Engineer: The target is the chemotaxis protein CheA from Aquisphaera, possibly just one domain of it.

Target sequence: MAVSDANSDMFREMFFEEARELLETLDSGLSGDGPPGDSPKRWDPVYRAAHSLKGAAAMVGLAGISQQALAMEKALGQLRTGAAAWGAEISQSLGGQRARLVELIDDEEKRFRAP

Starting minibinder sequence: SDDEIKALLAEFLELLEDFAENPEDSDLSPEELLEFLEELFKKAKDDEDARDQVQFAAKFFFRVAAQVISDEDDRRR

The two are predicted to dock like this:
């Protein structure tokens, strides 16, 4: 589904508000030893945040952000299913991906709010 | 009127919840839900309290639509 031009500013505003919340969830979940809990399902809220960000970015036509969120979603999916385990290499890789995602979102928000 | 807008908003939210449960089998499309939402904004344009309520519903619509798009993308992979 693509939003019409008449509503695009409203939905882009909603995107940046929602993205802020989803990035907070990603940041919190990727900190330290990861989210609370003893099983791979502890990653579900972090996985869902990336999943939601992917769809939200796609809806407002921000394909680069959606593609970066997809990359994070795939890695988080492996943690969520237990196919991968939290450790230094994965933590560093996802940290870099989150930093790239933040950069992309900041750049698009600056363009949206510029005169 | 405030009562009219509240009734339409309740109807919109009910339709949106039904859509979110089973988007593929829904009688409604996201485009039709967006048209309903646009009509709500028109009716609420001169009533600040009503406009705030419709904006809240628009956020809910946004989150549902984002989830549906992301789930559809997963199915295509």
């Amino acid at each position: 589904m693509a939003v019409s031009d008449a509503n695009s500013d409203m939905f882009r505003e909603m995107f940046f508000e929602e993205a802020r919340e989803l990035l907070e969830t990603l940041d919190s979940g990727l900190s330290g030893d990861g989210p609370p809990g003893d099983s791979p399902k502890r990653w579900d809220p972090v996985y869902r945040a990336a999943h939601s960000l992917k769809g939200a970015a796609a809806m407002v036509g921000l394909a680069g952000i959606s593609q970066q969120a997809l990359a994070m979603e795939k890695a988080l999916g492996q943690l969520r299913t237990g196919a991968a385990a939290w450790g230094a290499e994965i933590s560093q890789s996802l940290g870099g991906q989150r930093a790239r995602l933040v950069e992309l979102i900041d750049d698009e928000e600056k363009r949206f709010r510029a005169p | 009127s405030d009562d009219e807008i509240k009734a339409l908003l309740a109807e919109f939210l009910e339709l949106l919840e039904d859509f979110a449960e089973n988007p593929e089998d829904s009688d409604l499309s996201p485009e039709e839900l967006l048209e309903f939402l646009e009509e709500l904004f028109k009716k609420a344009k001169d009533d600040e309290d009503a406009r705030d309520q419709v904006q809240f519903a628009a956020k809910f619509f946004f989150r549902v639509a984002a989830q549906v798009i992301s789930d559809e993308d997963d199915r295509r992979r």

Analyst: All structures here are computed, so every effect on binding is a prediction rather than a measurement.

Engineer: The first trial puts tyrosine in place of the binder's Ser70, in its third helix. How does predicted affinity change?

Analyst: It falls sharply. Ser70 rests against the target's His51 and hydrogen-bonds to that residue's side chain and backbone, as well as to Lys54. With tyrosine, the binder has no reliable modelled position on the target. Tyrosine keeps a hydroxyl, but carries it on a large ring that probably cannot fit where serine does.

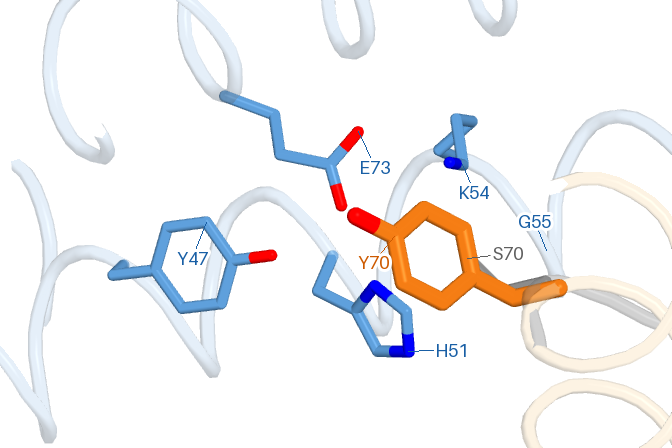
Tyrosine in place of Ser70, overlaid on the earlier pose near the target's His51 and Lys54, with the old side chain gray, the new one orange and target residues blue. Here and below, any dashes link polar atoms that lie close in one sampled model; a bond that most other predictions lack is treated as absent in the text.

Engineer: Back on the starting design, does tryptophan in place of Ser70 weaken the interaction?

Analyst: Yes, the predicted interaction is far weaker, and the docking is again uncertain. Tryptophan is bulkier still and has no hydroxyl to take over serine's bonds to the target's His51 and Lys54. Crowding is the likely problem, so the starting design stays.

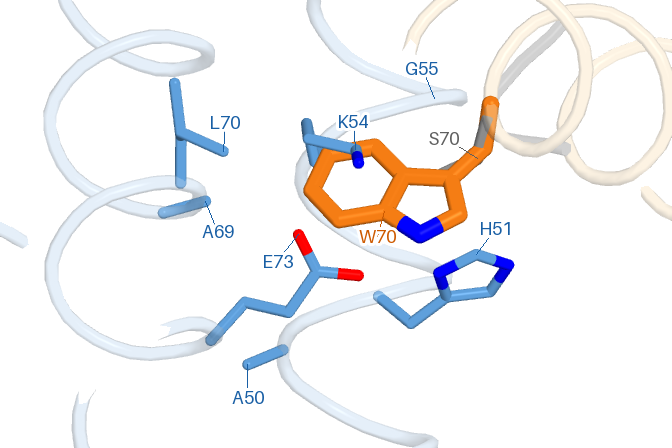
Tryptophan in place of Ser70, overlaid on the earlier pose near the target's His51, Lys54 and Gly55.

Engineer: What follows for target engagement from threonine in place of Glu38, in the binder's second helix?

Analyst: Probably no real change. Glu38 hydrogen-bonds to the target's Asn7 and packs against it. Threonine gives up the packing but keeps a hydrogen bond, which suggests that a neutral polar group can do this job. The substitution is not kept.

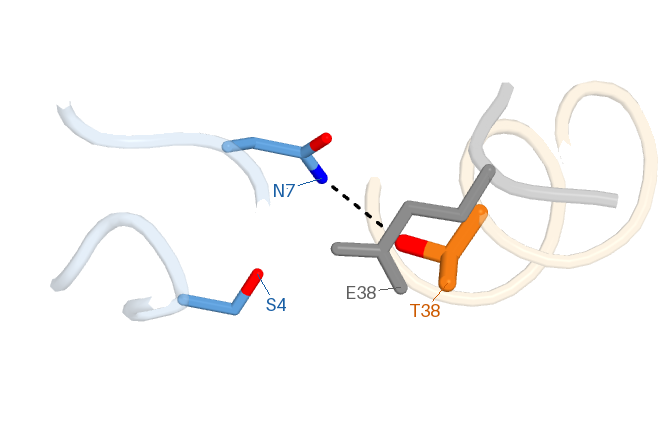
Threonine in place of Glu38, beside the target's Ser4 and Asn7.

Engineer: True or false: with serine in place of Ala66, in the third helix, the binder binds less well than the best design so far.

Analyst: False; it is predicted to bind better. Serine sits against the target's Ala56 just as alanine does, with no new hydrogen bond evident. Elsewhere, the binder's Phe61 gains contact with the target's Met59, and the binder's Arg77 no longer lies close to the similarly charged Lys54 of the target. The gain may come from a small adjustment in how the helix sits. Ser66 is carried forward.

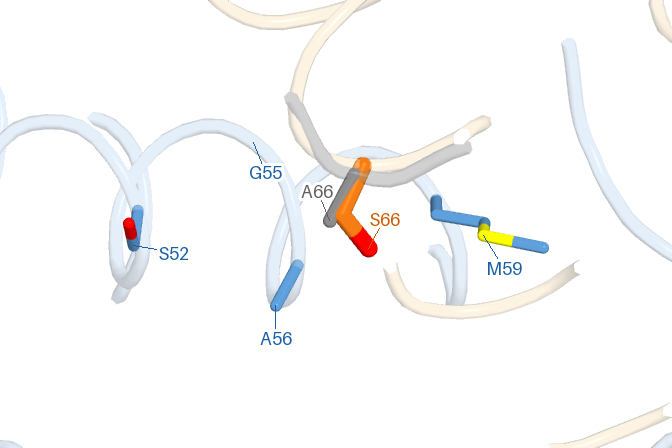
Serine in place of Ala66, with the target's Ser52, Gly55, Ala56 and Met59.

Engineer: Would you expect lysine in place of Glu38 to help this new design engage the target?

Analyst: No, it should hinder engagement severely. In the best design so far, Glu38 hydrogen-bonds to the target's Ser4, while the lysine variant has no trustworthy pose. Glutamate and threonine can both accept a hydrogen bond, which positively charged lysine cannot. That may matter here, though the lost bond alone hardly explains so large a drop.

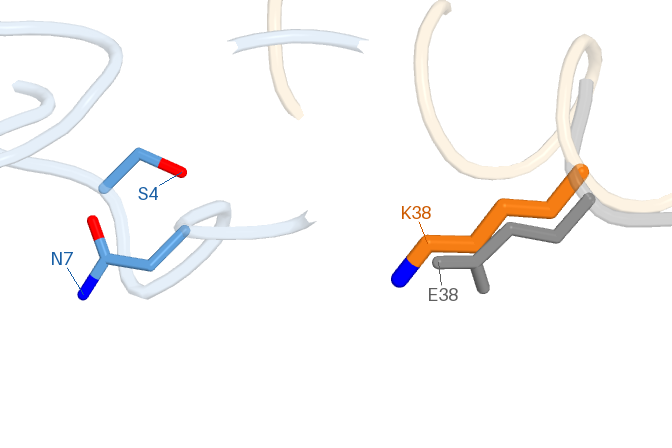
Lysine in place of Glu38, near the target's Ser4 and Asn7.

Engineer: What does asparagine in place of Gln67, in the third helix, do to the strength of the complex?

Analyst: It weakens the modelled complex greatly, leaving the binder's placement in doubt. Gln67 hydrogen-bonds to the target's His51. Asparagine offers the same amide on a chain one carbon shorter, so it may fall short of its partner, and it is also less suited to a helix. Gln67 stays.

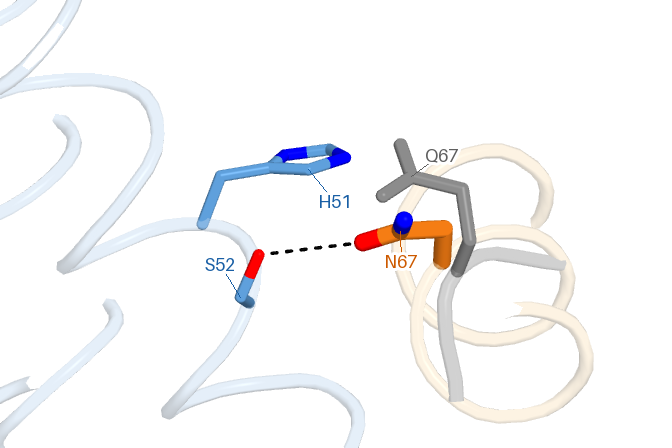
Asparagine in place of Gln67, near the target's His51 and Ser52.

Engineer: The next trial combines alanine in place of Pro30, in the second helix, with lysine in place of Phe62, in the third. What happens to predicted affinity?

Analyst: It drops steeply, and no convincing complex emerges. Pro30 only grazes the target's Met1, whereas Phe62 nestles among the target's Phe11, Met14, Phe15, Ala56 and Met59. Burying a charge in that hydrophobic patch should be costly, so lysine is the likelier cause, but this trial cannot separate the substitutions. Neither is kept.

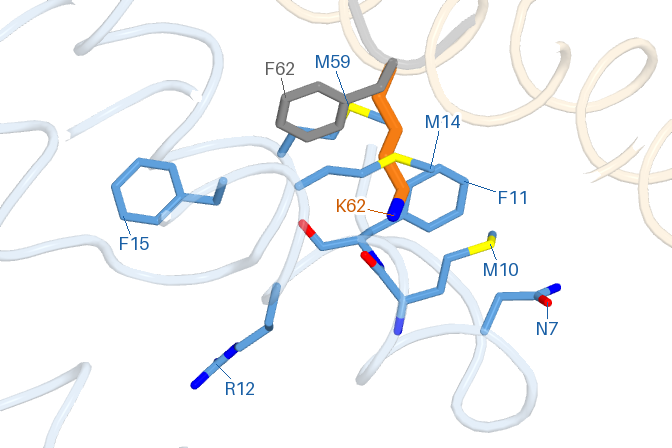
Lysine in place of Phe62, overlaid on the earlier pose near the target's Phe11, Met14, Phe15 and Met59.

Engineer: Does tyrosine in place of Phe62, on its own, weaken the interaction?

Analyst: Yes, by a wide margin in the prediction, which yields no dependable pose. The ring that lies against the target's Phe11, Met14 and Phe15 is preserved, and only a hydroxyl is added. I infer that the pocket has either no room or no polar partner for that group. Phe62 remains.

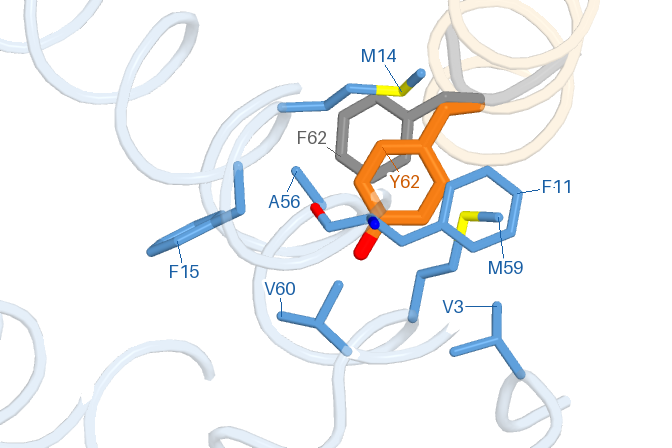
Tyrosine in place of Phe62, overlaid on the earlier pose near the target's Phe11, Phe15, Met59 and Val60.

Engineer: Predict the consequence of isoleucine in place of the binder's Asp73, late in the third helix.

Analyst: Probably stronger engagement. Asp73 both packs against the target's Lys54 and forms a salt bridge with it. Isoleucine loses the bridge and keeps the packing. Lysine has a long hydrocarbon stem beneath its charge, and a nonpolar neighbour may cover that well enough to outweigh an exposed ion pair. Ile73 joins Ser66 in the best design so far.

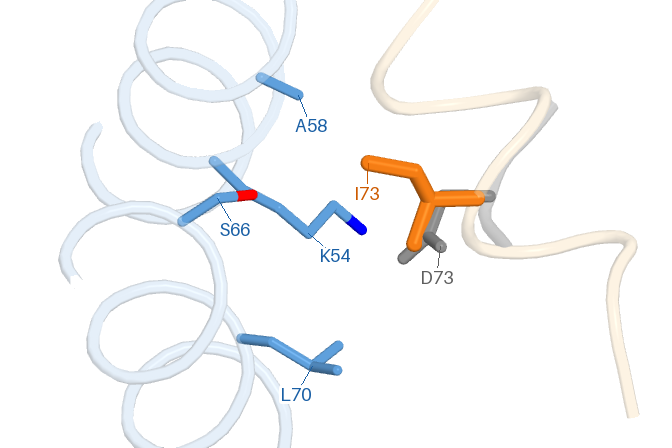
Isoleucine in place of Asp73, with the target's Lys54, Ala58 and Leu70.

Engineer: True or false: with aspartate in place of Arg63, in the third helix, the binder no longer binds as well.

Analyst: False; its predicted binding is about the same. Arg63 forms a salt bridge with the target's Glu18, and aspartate replaces that with a negative charge near another negative charge. The binder's Lys59 also loses its bridge to the target's Glu17. The contacts do not explain why this costs so little, though water may screen these charges. With no gain, Arg63 stays.

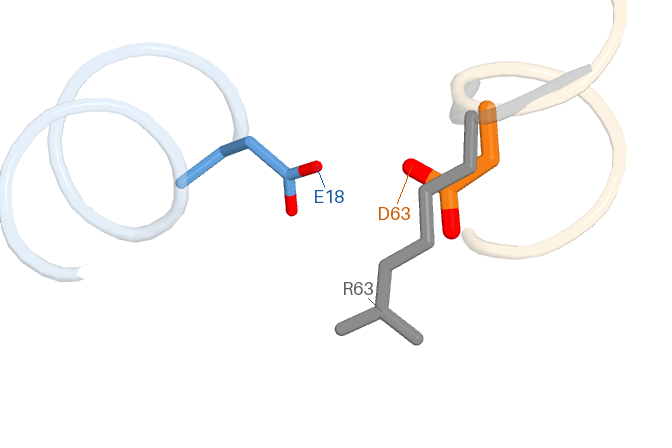
Aspartate in place of Arg63, beside the target's Glu18.

Engineer: Would you expect glutamate in place of the binder's Ser66 to help?

Analyst: No, it should be a major hindrance, and the model cannot place the binder with confidence. Alanine and serine both fit against the target's Ala56. Glutamate is longer and charged, so it probably crowds a close approach between helices, and it may be repelled by the target's Glu18. Ser66 is retained.

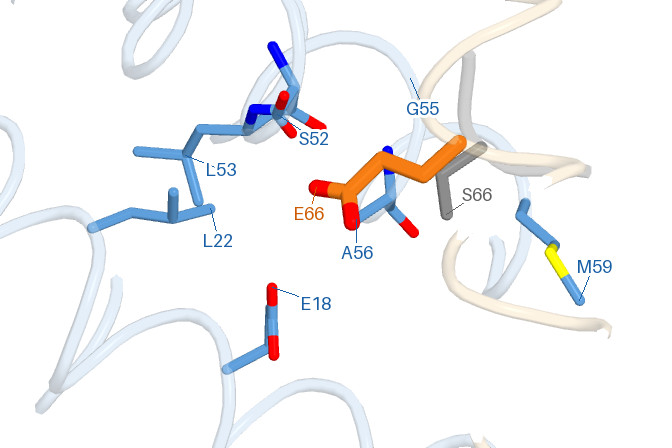
Glutamate in place of Ser66, overlaid on the earlier pose near the target's Glu18, Ser52, Gly55 and Ala56.

Engineer: What does valine in place of Lys59, in the binder's third helix, do to the complex?

Analyst: It is predicted to weaken it drastically, with no settled binding geometry. Lys59 lays its stem on the target's Met14 and pairs its charge with Glu17. That bridge disappears at little cost in the Asp63 variant, so charge is unlikely to be the whole story. Short, branched valine may miss Met14 or unsettle the helix. Lys59 stays.

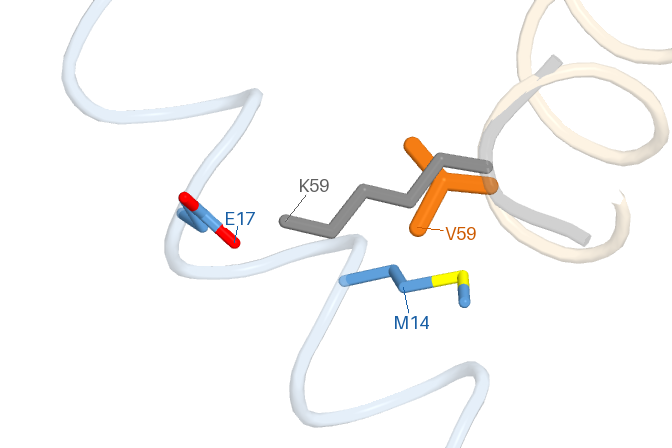
Valine in place of Lys59, overlaid on the earlier pose near the target's Met14 and Glu17.

Engineer: Now take arginine in place of Pro30 together with glutamate in place of Gln67. How does predicted affinity respond?

Analyst: It rises. In the best design so far, Gln67 hydrogen-bonds to the target's Ser52. Glutamate, with the same reach, keeps that bond and also packs against Ser52. Pro30 touches the target's Met1, but arginine finds no lasting partner, and the binder's Glu31 loses its own contact with Met1. A closer fit at Ser52 is a plausible reason, though neither substitution is tested alone. Both are carried forward.

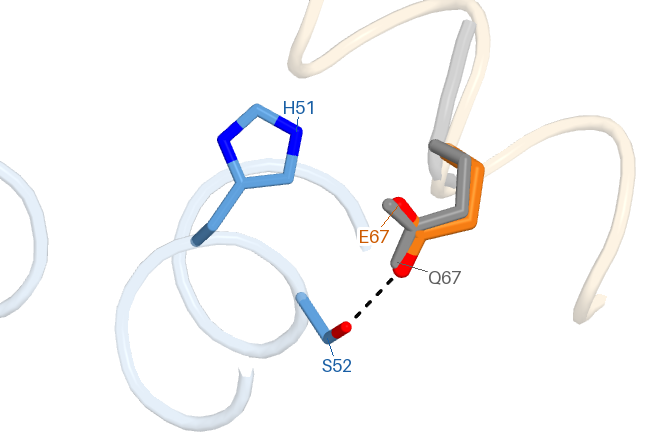
Glutamate in place of Gln67, with the target's His51 and Ser52.

Engineer: On that design, does glutamine in place of Glu38 weaken the interaction?

Analyst: No, the modelled interaction is essentially unaffected. Glu38 here hydrogen-bonds to the target's Asn7, whereas glutamine merely brushes it. Together with the threonine result, this suggests that neither the negative charge nor that particular bond is essential. Glu38 is left as it is.

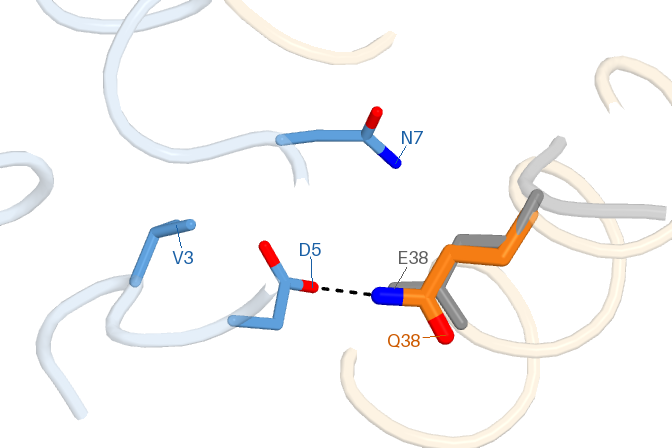
Glutamine in place of Glu38, near the target's Val3, Asp5 and Asn7.

Engineer: How does engagement fare with lysine in place of Arg63 plus valine in place of Ile73?

Analyst: It is probably weaker. Lysine preserves the salt bridge to the target's Glu18. Valine, one carbon smaller than isoleucine, makes only glancing contact with the target's Lys54, and the binder's Ser70 loses its hydrogen bond to that lysine. Since position 63 tolerates even a charge reversal, I suspect the valine, but the pair leaves that unproven. Both are dropped.

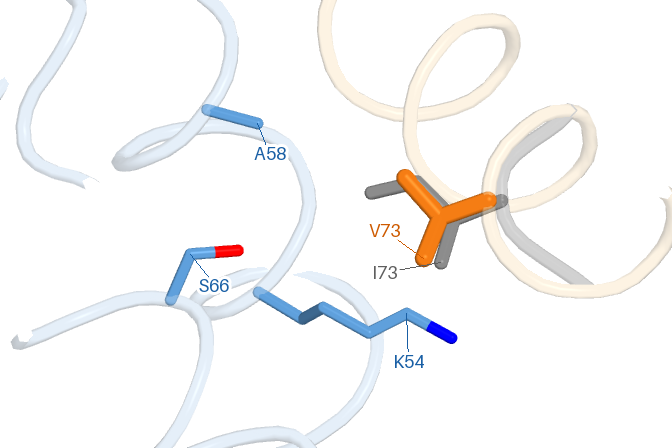
Valine in place of Ile73, with the target's Lys54, Ala58 and Ser66.

Engineer: True or false: with glycine in place of both Phe62 and Ser70, the binder falls behind the best design so far.

Analyst: True; it is expected to bind far less well, and its pose is unresolved. The ring that fills the patch around the target's Phe11 and Phe15 is gone, as is the hydroxyl that bonds to His51 and Lys54. Glycines also tend to loosen a helix. Any of these could contribute, and neither substitution is kept.

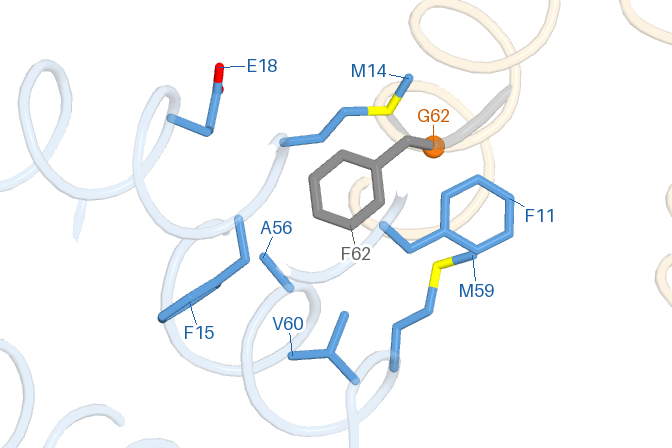
Glycine in place of Phe62, overlaid on the earlier pose near the target's Phe11, Met14, Phe15 and Met59.

Engineer: Would you expect isoleucine in place of Asp71, in the third helix, to help engagement?

Analyst: No, it should hurt badly, with no credible docking left. Asp71 hydrogen-bonds to the target's His51, which isoleucine's side chain cannot do. The same exchange is favorable at position 73, but there the partner is a lysine with a stem to pack against. This histidine seems to need a polar neighbour, so Asp71 stays.

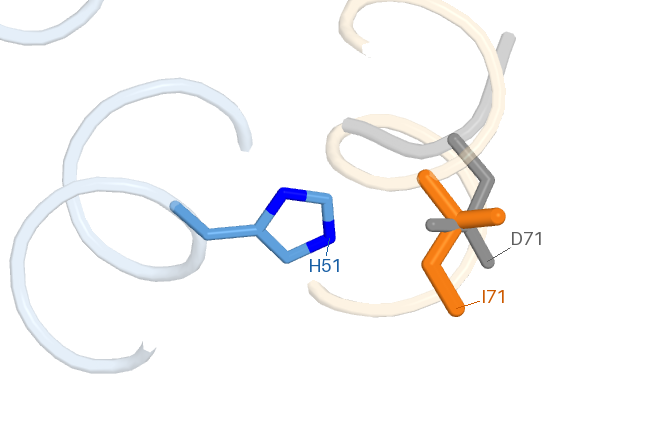
Isoleucine in place of Asp71, overlaid on the earlier pose beside the target's His51.

Engineer: What do glutamine in place of Glu38 and isoleucine in place of Phe62 do to the strength of the complex?

Analyst: They weaken it markedly in the prediction, and the binder's position becomes uncertain. Glutamine alone, facing the target's Asn7, makes little difference on this same design, which points to isoleucine. Though hydrophobic, it probably cannot span the surface from the target's Phe11 to Met59 as a flat ring does. The pair is set aside.

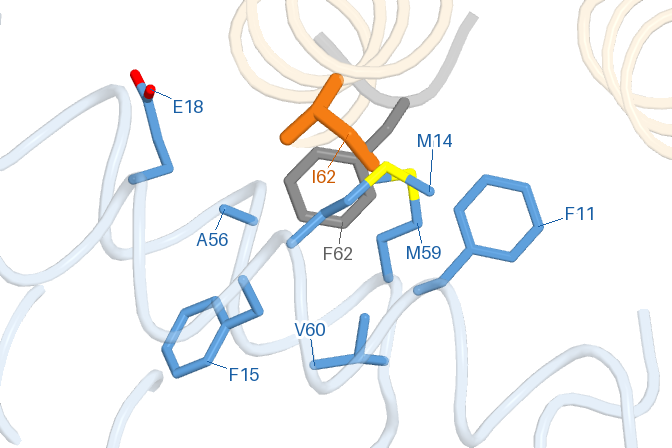
Isoleucine in place of Phe62, with the target's Phe11, Met14, Phe15 and Met59.

Engineer: Describe the change in predicted affinity with glutamine in place of Ser70.

Analyst: It falls a long way, again without a reliable pose. Glutamine can form hydrogen bonds, but its amide sits farther out than the hydroxyl that meets the target's His51 and Lys54. Like the tyrosine and tryptophan results, this suggests a space too tight for a longer side chain. Ser70 stays.

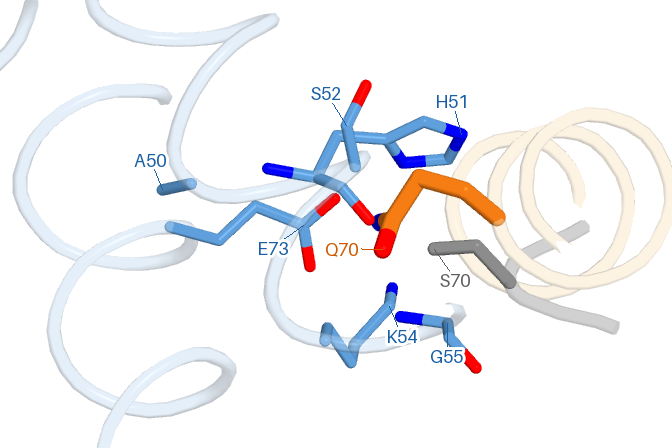
Glutamine in place of Ser70, overlaid on the earlier pose near the target's His51, Lys54 and Gly55.

Engineer: Which design comes out best overall?

Analyst: The one carrying Arg30, Ser66, Glu67 and Ile73. It is predicted to bind far better than the starting design, and its interface is modelled with confidence.

Final sequence: SDDEIKALLAEFLELLEDFAENPEDSDLSREELLEFLEELFKKAKDDEDARDQVQFAAKFFFRVASEVISDEIDRRR

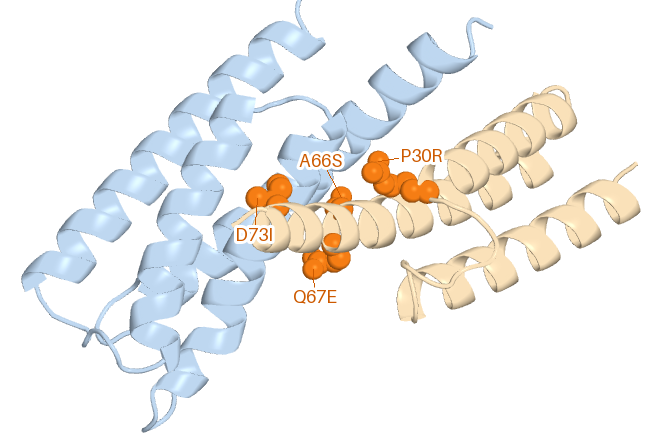
The whole final complex, with the target pale blue, the binder pale orange and the side chains that differ from the start as orange spheres.

Engineer: So what does this target want from a binder?

Analyst: The predictions favor a helix that covers a hydrophobic patch and an adjoining polar one. Phenylalanine at binder position 62 fills the first, among the target's Phe11, Met14, Phe15, Ala56 and Met59. The binder's Leu34, Phe41, Phe61, Ala65 and Ile69 add nonpolar contacts, though none is varied here, and long Lys59 reaches over the target's Met14.

Around the target's His51, Ser52 and Lys54, the predictions favor serine at binder position 70, aspartate at 71, a side chain of glutamate or glutamine length at 67, and isoleucine at 73. Position 66 is best kept small, with serine ahead of alanine. There is more freedom at 63, and at 38, which accepts neutral polar residues but not lysine.

The modelled results argue against bulk at 66 or 70, a shorter side chain at 59 or 67, a nonpolar one at 71, and replacing Phe62, even with a residue as similar as tyrosine.